# Side-chain edits in a minibinder against MutT3

An arginine on a helix of MutT3 from *Euzebya pacifica* stood out in this site, with a cluster of acidic and polar binder side chains gathered around it. Nearby, a strand of the 75-residue minibinder paired with a target strand. Nothing here was measured: the structures were computed, and every statement about binding came from a prediction of interface quality.

Target sequence: MNEPQDTPAGLSPTMTTMSAPLPFGAAGLLLVATDGDHARMLLARRNSNRSFPLSWSIPAGGMRQGESPIGCALREAREEIGSLPAHGVVSVITDTQHNGWTFHTVIAITRAAVPVVAAGVDRDEINTLRWVDADEGRHLNLHPGLRRVWERVSGRCDALVRRKRVIAP

Starting binder: MTIDEATSEAYQLFMSLPKSVYEMDAYRVVNKKGKPIPLKIRVERDEDGDINFPFFLVDGSSEEEPLPYDFLIEN

Modelled complex:
């Protein structure tokens, strides 16, 4: 209850009458499995006791002073999930609001959509983890901040997977 | 240093440069034994302003494959 780490992806000031102060912005980790015909992105359903309960987001939190978006996204994901699958960071997509507040989606590819269980010290923030493609994500109850960037982010992820398939003759 | 840590440092270095700079070669990748691998961490800003990390593969290997996560980055 007193955890200051309840700063999920998409805690956007535009979604509330009052914004939470995160002076350095926020970042979250989007794992993308590349072994299929389309990108499958790992989403985390928020637990019922959090703001926007049971909505779908990504592991995320507030950036610390001097922390890069990549460092923040990985730290927050490890706190919630524990061990991450083997991955490689390939993009940082930045959403900047009118007031200058930023949210960074850190895209990291994995080879396959292996099962992931919430096992970190903050695992109680996550109700369920699920690999979804772009169309599934579009129709889920996404956290408003994730909804704001979903088409841009999922489109980039599909382009990554499509490029891999084109290289194979 | 892990490749995640090197990628994070490359991001920070790149973002300290003028916005007119659209690309930078940051690091040469090495394995755990210090042997160079034919990959580099490259940082680019795309036309939407977002940051990408394409890797150069000097031997023609695919850039889309995840890098081994235990490589040390030569600086």
């Amino acid at each position: 209850m007193n955890e200051p780490q309840d700063t999920p992806a998409g805690l956007s000031p535009t979604m509330t009458t009052m914004s939470a102060p995160l002076p350095f912005g926020a970042a979250g980790l989007l794992l993308v499995a590349t072994d299929g015909d389309h990108a499958r992105m790992l989403l985390a359903r928020r637990n019922s006791n959090r703001s926007f309960p049971l909505s779908w987001s990504i592991p995320a939190g507030g950036m610390r002073q001097g922390e890069s978006p990549i460092g923040c996204a990985l730290r927050e994901a490890r706190e919630e999930i524990g061990s991450l699958p083997a991955h490689g960071v390939v993009s940082v997509i930045t959403d900047t609001q009118h007031n200058g507040w930023t949210f960074h989606t850190v895209i990291a590819i994995t080879r396959a959509a292996v099962p992931v269980v919430a096992a970190g010290v903050d695992r109680d923030e996550i109700n369920t983890l699920r690999w979804v493609d772009a169309d599934e994500g579009r129709h889920l109850n996404l956290h408003p901040g994730l909804r704001r960037v979903w088409e841009r982010v999922s489109g980039r992820c599909d382009a990554l997977v499509r490029r891999k398939r084109v290289i194979a003759p | 240093m892990t490749i995640d840590e090197a990628t994070s440092e490359a991001y920070q270095l790149f973002m300290s440069l003028p916005k007119s700079v659209y690309e930078m070669d940051a690091y040469r990748v090495v394995n755990k034994k210090g042997k160079p691998i034919p990959l580099k961490i490259r940082v680019e800003r795309d036309e939407d302003g977002d940051i990408n990390f394409p890797f150069f593969l000097v031997d023609g290997s695919s850039e889309e494959e995840p890098l081994p996560y235990d490589f040390l980055i030569e600086n």

The arginine was target Arg156, held by binder Asp46, Asp48, Asp50 and Asn52. Binder Ile51 and Phe53 made backbone hydrogen bonds with target Val92 and Val90, while the binder's first helix lay against target Ser68, Pro69, Ile70 and Leu74. Each variant was compared with the working design, meaning the best one up to that point.

## 1. Asp4→Glu

Lengthening Asp4 to Glu in the binder's first helix was predicted to destabilize the complex. Asp4 had rested against target Leu74 and His87, formed a salt bridge with Arg78 and hydrogen-bonded to His87. Glu kept all of this except the packing against His87. That small loss did not clearly account for the result, and the starting sequence remained the working design.

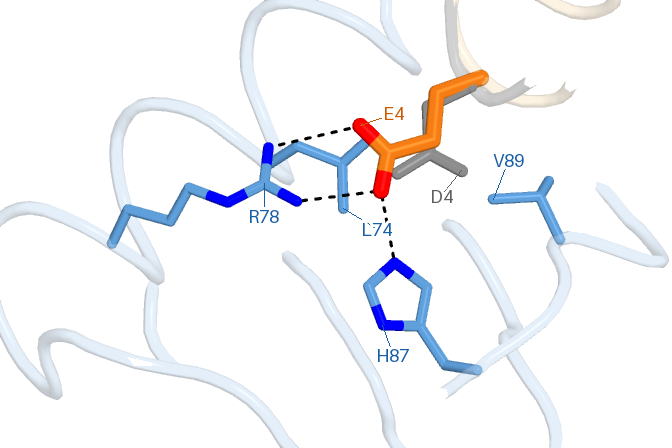
Asp4→Glu near target Leu74, Arg78, His87 and Val89, with the old side chain gray, the new one orange and target residues blue. Dashes in these pictures mark polar contacts in a single prediction; the text follows the consensus of the predictions, so the two can differ.

## 2. Pro54→Asp

With Pro54→Asp, in the binder's third strand, predicted affinity rose. Proline had made no lasting target contact, whereas Asp formed a salt bridge with target Arg163. Elsewhere, binder Ile51 gained a backbone hydrogen bond to target Ser91, and binder Tyr69 settled against target Ile109 and Leu160, although binder Asp4 stopped packing on His87.

The new charge pair was one possible cause. Another was the removal of proline, which restricts the backbone and lacks an amide hydrogen, making it awkward in a strand. Asp54 was carried forward.

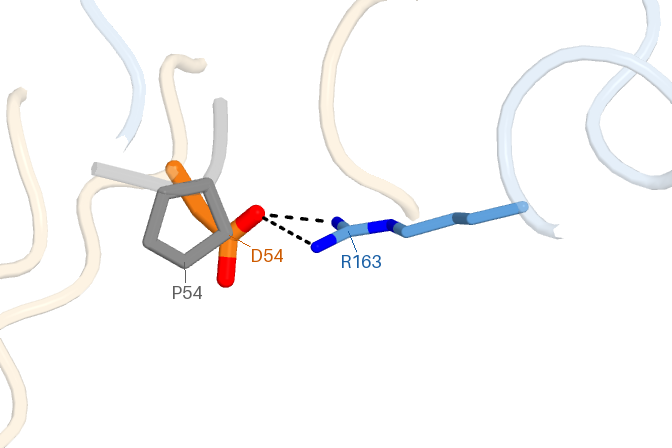
Pro54→Asp beside target Arg163.

## 3. Asp4→Glu

Repeated on the Asp54 background, Asp4→Glu underperformed in silico. Here Asp4 touched target Leu74 and hydrogen-bonded to His87, without a steady salt bridge to Arg78. The longer Glu kept Leu74 and reached Arg78 but gave up the His87 bond. The exchange apparently did not pay, so Asp4 stayed.

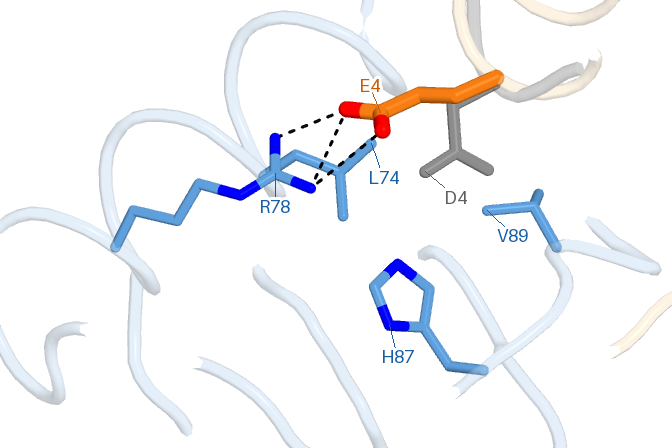
Asp4→Glu among target Leu74, Arg78, His87 and Val89.

## 4. Gln12→Tyr

Gln12→Tyr, in the first helix, left predicted affinity about level. Gln had hydrogen-bonded to the backbone of target Gly66 and leaned on Ser68, whereas the tyrosine simply lay against Gly66. This target loop seemed to accept either a polar contact or an aromatic one. The working design kept Gln12.

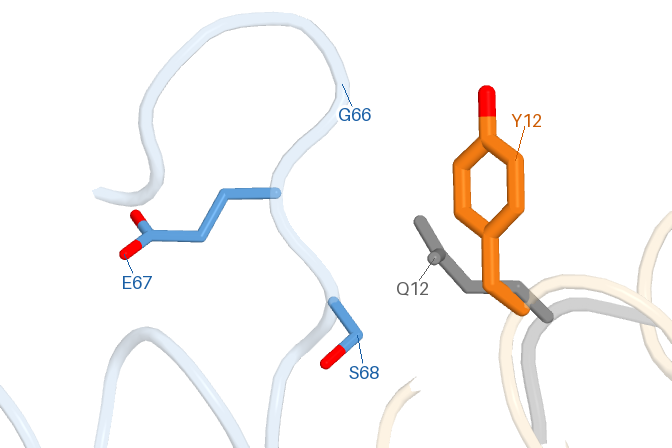
Gln12→Tyr next to target Gly66, Glu67 and Ser68.

## 5. Asp70→Glu

In the binder's second helix, Asp70→Glu was expected neither to help nor to hurt. Both acids formed a salt bridge with target Lys164, whose flexible side chain could plausibly accommodate either length. The backbone hydrogen bond from binder Ile51 to target Ser91 disappeared at no evident cost. The edit was not adopted.

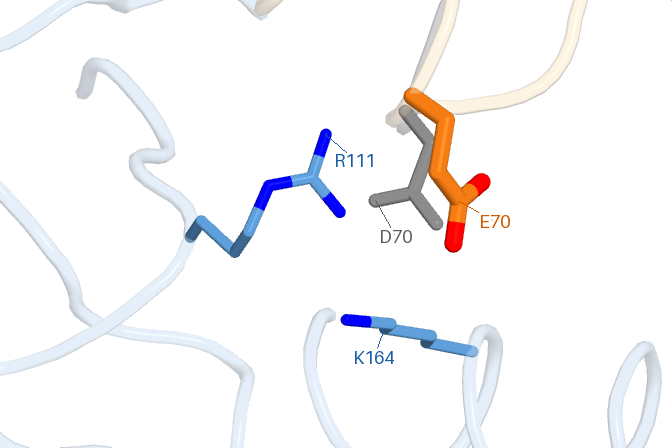
Asp70→Glu with target Arg111 and Lys164.

## 6. Asp4→Gln

Asp4→Gln was expected to reduce affinity sharply. Like Asp, Gln touched target Leu74 and hydrogen-bonded to His87, so those contacts alone were not enough. Farther away, binder Glu74 lost its salt bridge to target Arg111 and gained a backbone hydrogen bond with His87.

Gln resembles Glu in size but has no charge. Its poorer showing suggested that negative charge mattered near target Arg78, even without a steady salt bridge. Asp4 was retained.

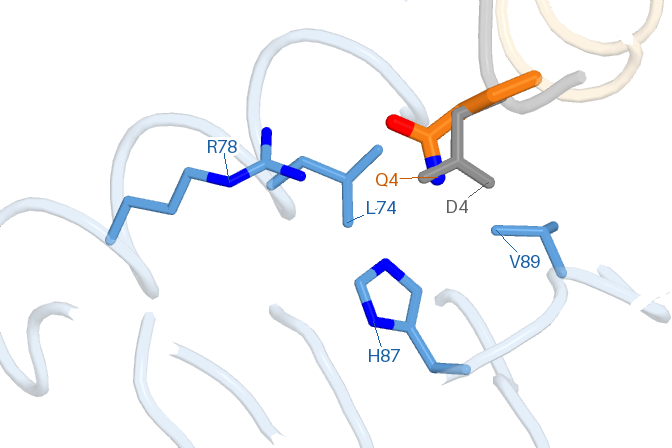
Asp4→Gln near target Leu74, Arg78, His87 and Val89.

## 7. Asn52→Lys

Asn52→Lys, in the third strand, performed about as well in silico as the working design. Asn had hydrogen-bonded to target Ser91 and Arg156, while Lys only grazed Val90 and Ser91. Losing those bonds and adding a positive charge near an arginine might have seemed costly, so the tie hinted that Asn contributed little. Lys was not carried forward.

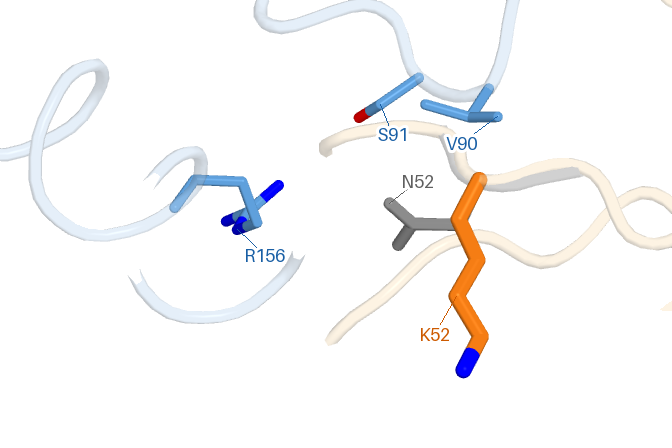
Asn52→Lys beside target Val90, Ser91 and Arg156.

## 8. Asp4→Ile

Predicted affinity fell with Asp4→Ile. The hydrogen bond to target His87 vanished, and Ile merely brushed Ile70, Leu74, His87 and Val89. Binder Glu74 again lost its salt bridge to target Arg111. Despite the nonpolar neighbors, the branched side chain seemed to gain too little packing to make up for the missing carboxylate, and it was discarded.

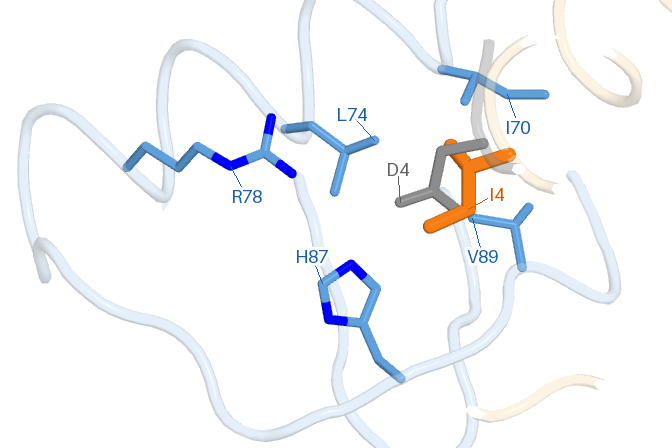
Asp4→Ile among target Ile70, Leu74, Arg78, His87 and Val89.

## 9. Asn52→Met

Asn52→Met was predicted to stabilize the complex. In place of Asn's hydrogen bonds to target Ser91 and Arg156, Met packed against Arg156. Binder Tyr69 also picked up a contact with target Thr34.

Arginine offers a hydrocarbon stem and a flat guanidinium face, both of which a flexible nonpolar side chain can cover. That may have been why Met helped while Lys, similarly long but positively charged, had not. Met52 joined Asp54 in the working design.

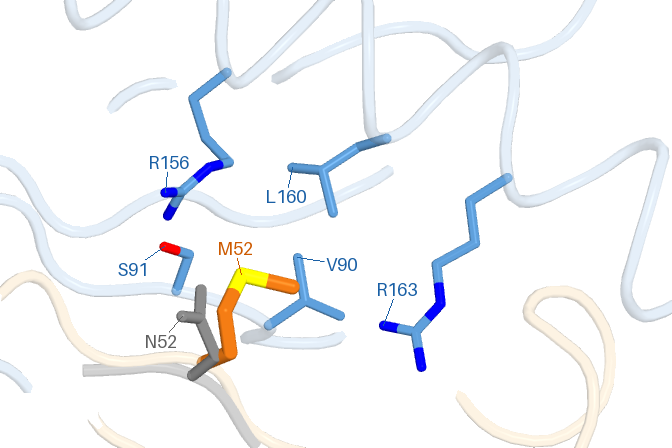
Asn52→Met with target Val90, Ser91, Arg156, Leu160 and Arg163.

## 10. Asp4→Glu

With Met52 in place, Asp4→Glu made no clear difference to predicted affinity. Glu again kept target Leu74 and exchanged the His87 hydrogen bond for a salt bridge with Arg78. The same exchange had been unfavorable in variant 3, and the contacts did not explain the difference. Glu was at best equal to Asp, which stayed.

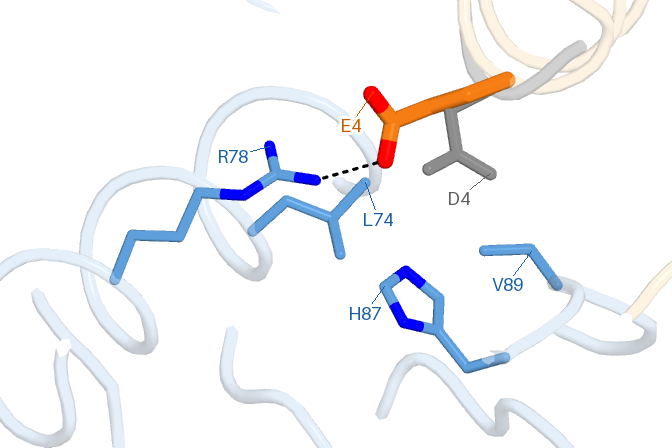
Asp4→Glu alongside target Leu74, Arg78, His87 and Val89.

## 11. Glu74→Asp

Shortening Glu74 to Asp in the binder's second helix was predicted to leave the complex about as stable. Either side chain made a salt bridge with Arg111 on a target loop, so the pairing seemed to tolerate a change in reach. The working design kept Glu74.

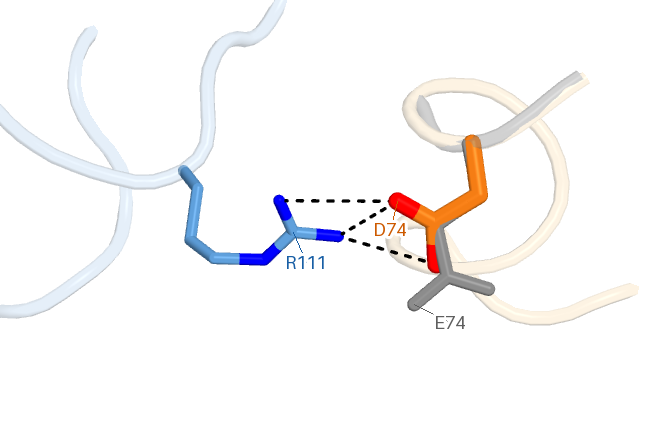
Glu74→Asp beside target Arg111.

## 12. Phe14→Met

Phe14→Met, in the first helix, had little predicted effect on binding. Neither residue made a persistent contact with the target. Binder Met52 gained packing against target Leu160, but no clear benefit came with it, and Phe14 remained.

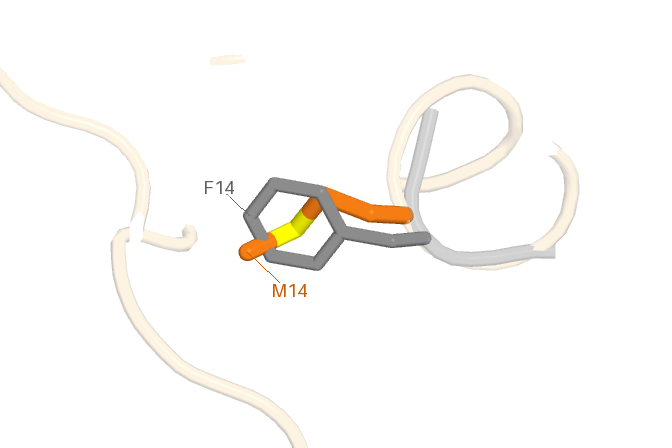
Phe14→Met, with no target residue close enough to be drawn.

## 13. Ser8→Asp

After Ser8→Asp, also in the first helix, expected affinity was essentially unchanged. Both residues hydrogen-bonded to target Ser68 and sat against Ile70. A small polar side chain appeared sufficient, and the added charge found no salt bridge partner. Ser8 was kept.

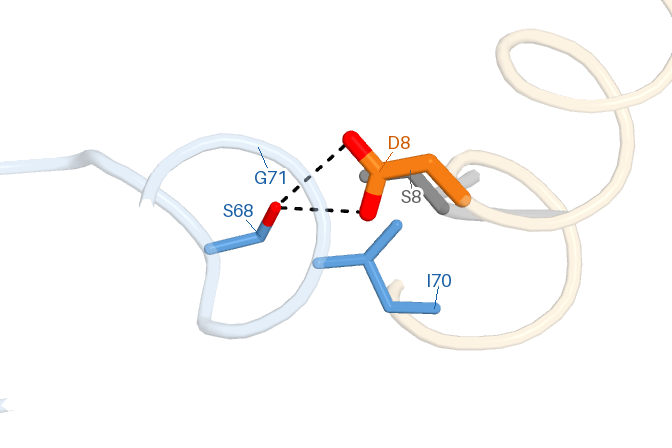
Ser8→Asp near target Ser68, Ile70 and Gly71.

## 14. Asp54→Arg

The charge reversal Asp54→Arg roughly matched the working design in silico. The salt bridge with target Arg163 gave way to two positive groups lying close together, yet no clear penalty followed.

This cast doubt on the salt bridge as the source of the gain in variant 2. Removal of proline fitted both results better, although that remained an inference, since Arg was never compared directly with Pro. Asp54 stayed.

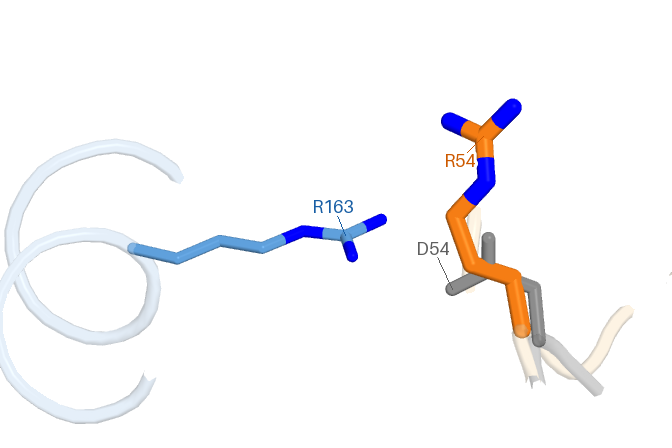
Asp54→Arg beside target Arg163.

## 15. Asp4→Leu

Asp4→Leu was predicted to destabilize the complex severely. Leu packed against target His87 and Val89, losing the Leu74 contact and the His87 hydrogen bond. Binder Asp70 gained a backbone hydrogen bond to target Arg111, but binder Glu74 lost its salt bridge to that arginine, and binder Tyr69 left target Thr34.

Every uncharged replacement for Asp4 had thus broken the same salt bridge, suggesting that this position influenced how the second helix sat. The edit was rejected.

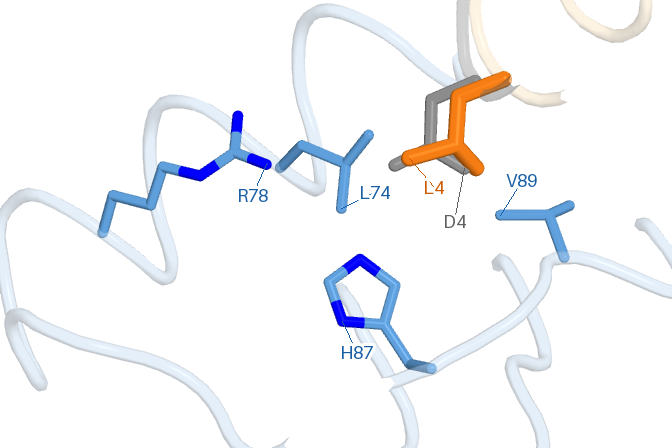
Asp4→Leu among target Leu74, Arg78, His87 and Val89.

## The resulting design

The best design overall was variant 9, carrying Pro54→Asp and Asn52→Met. It far outperformed the starting binder in silico, and its interface was predicted with confidence.

Final binder: MTIDEATSEAYQLFMSLPKSVYEMDAYRVVNKKGKPIPLKIRVERDEDGDIMFDFFLVDGSSEEEPLPYDFLIEN

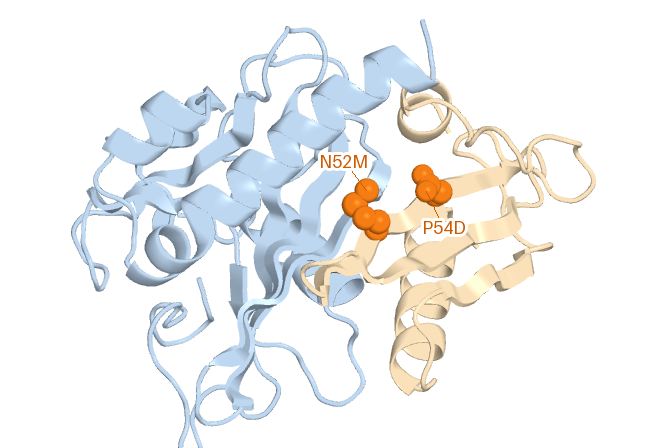
The whole final complex, with the target pale blue, the binder pale orange and the side chains that differ from the start as orange spheres.

## What the predictions favored for this target

The center of the modelled interface was the strand pairing of binder Ile51 and Phe53 with target Val92 and Val90. Around it, binder Phe53 and Tyr11 covered target Ile70 and Val92, Tyr69 lay against Ile109 and Leu160, and Ile73 filled in near Ala86 and Ile109. Binder Asp46 and Asp50 paired with target Arg156 and Arg152. None of these binder positions was edited, so their importance was inferred from structure alone.

Among the edited positions, the predictions favored an acid at binder position 4, preferably Asp, near target His87 and Arg78. They favored flexible, nonpolar Met at 52 against target Arg156, and a residue other than proline at 54, where either charge served. Small polar residues suited position 8, either acid suited 70 and 74, and 12 and 14 tolerated the substitutions tried.

The choices to avoid were uncharged side chains at position 4 and proline at 54. On this arginine-rich surface, a new salt bridge alone did not reliably signal higher predicted affinity.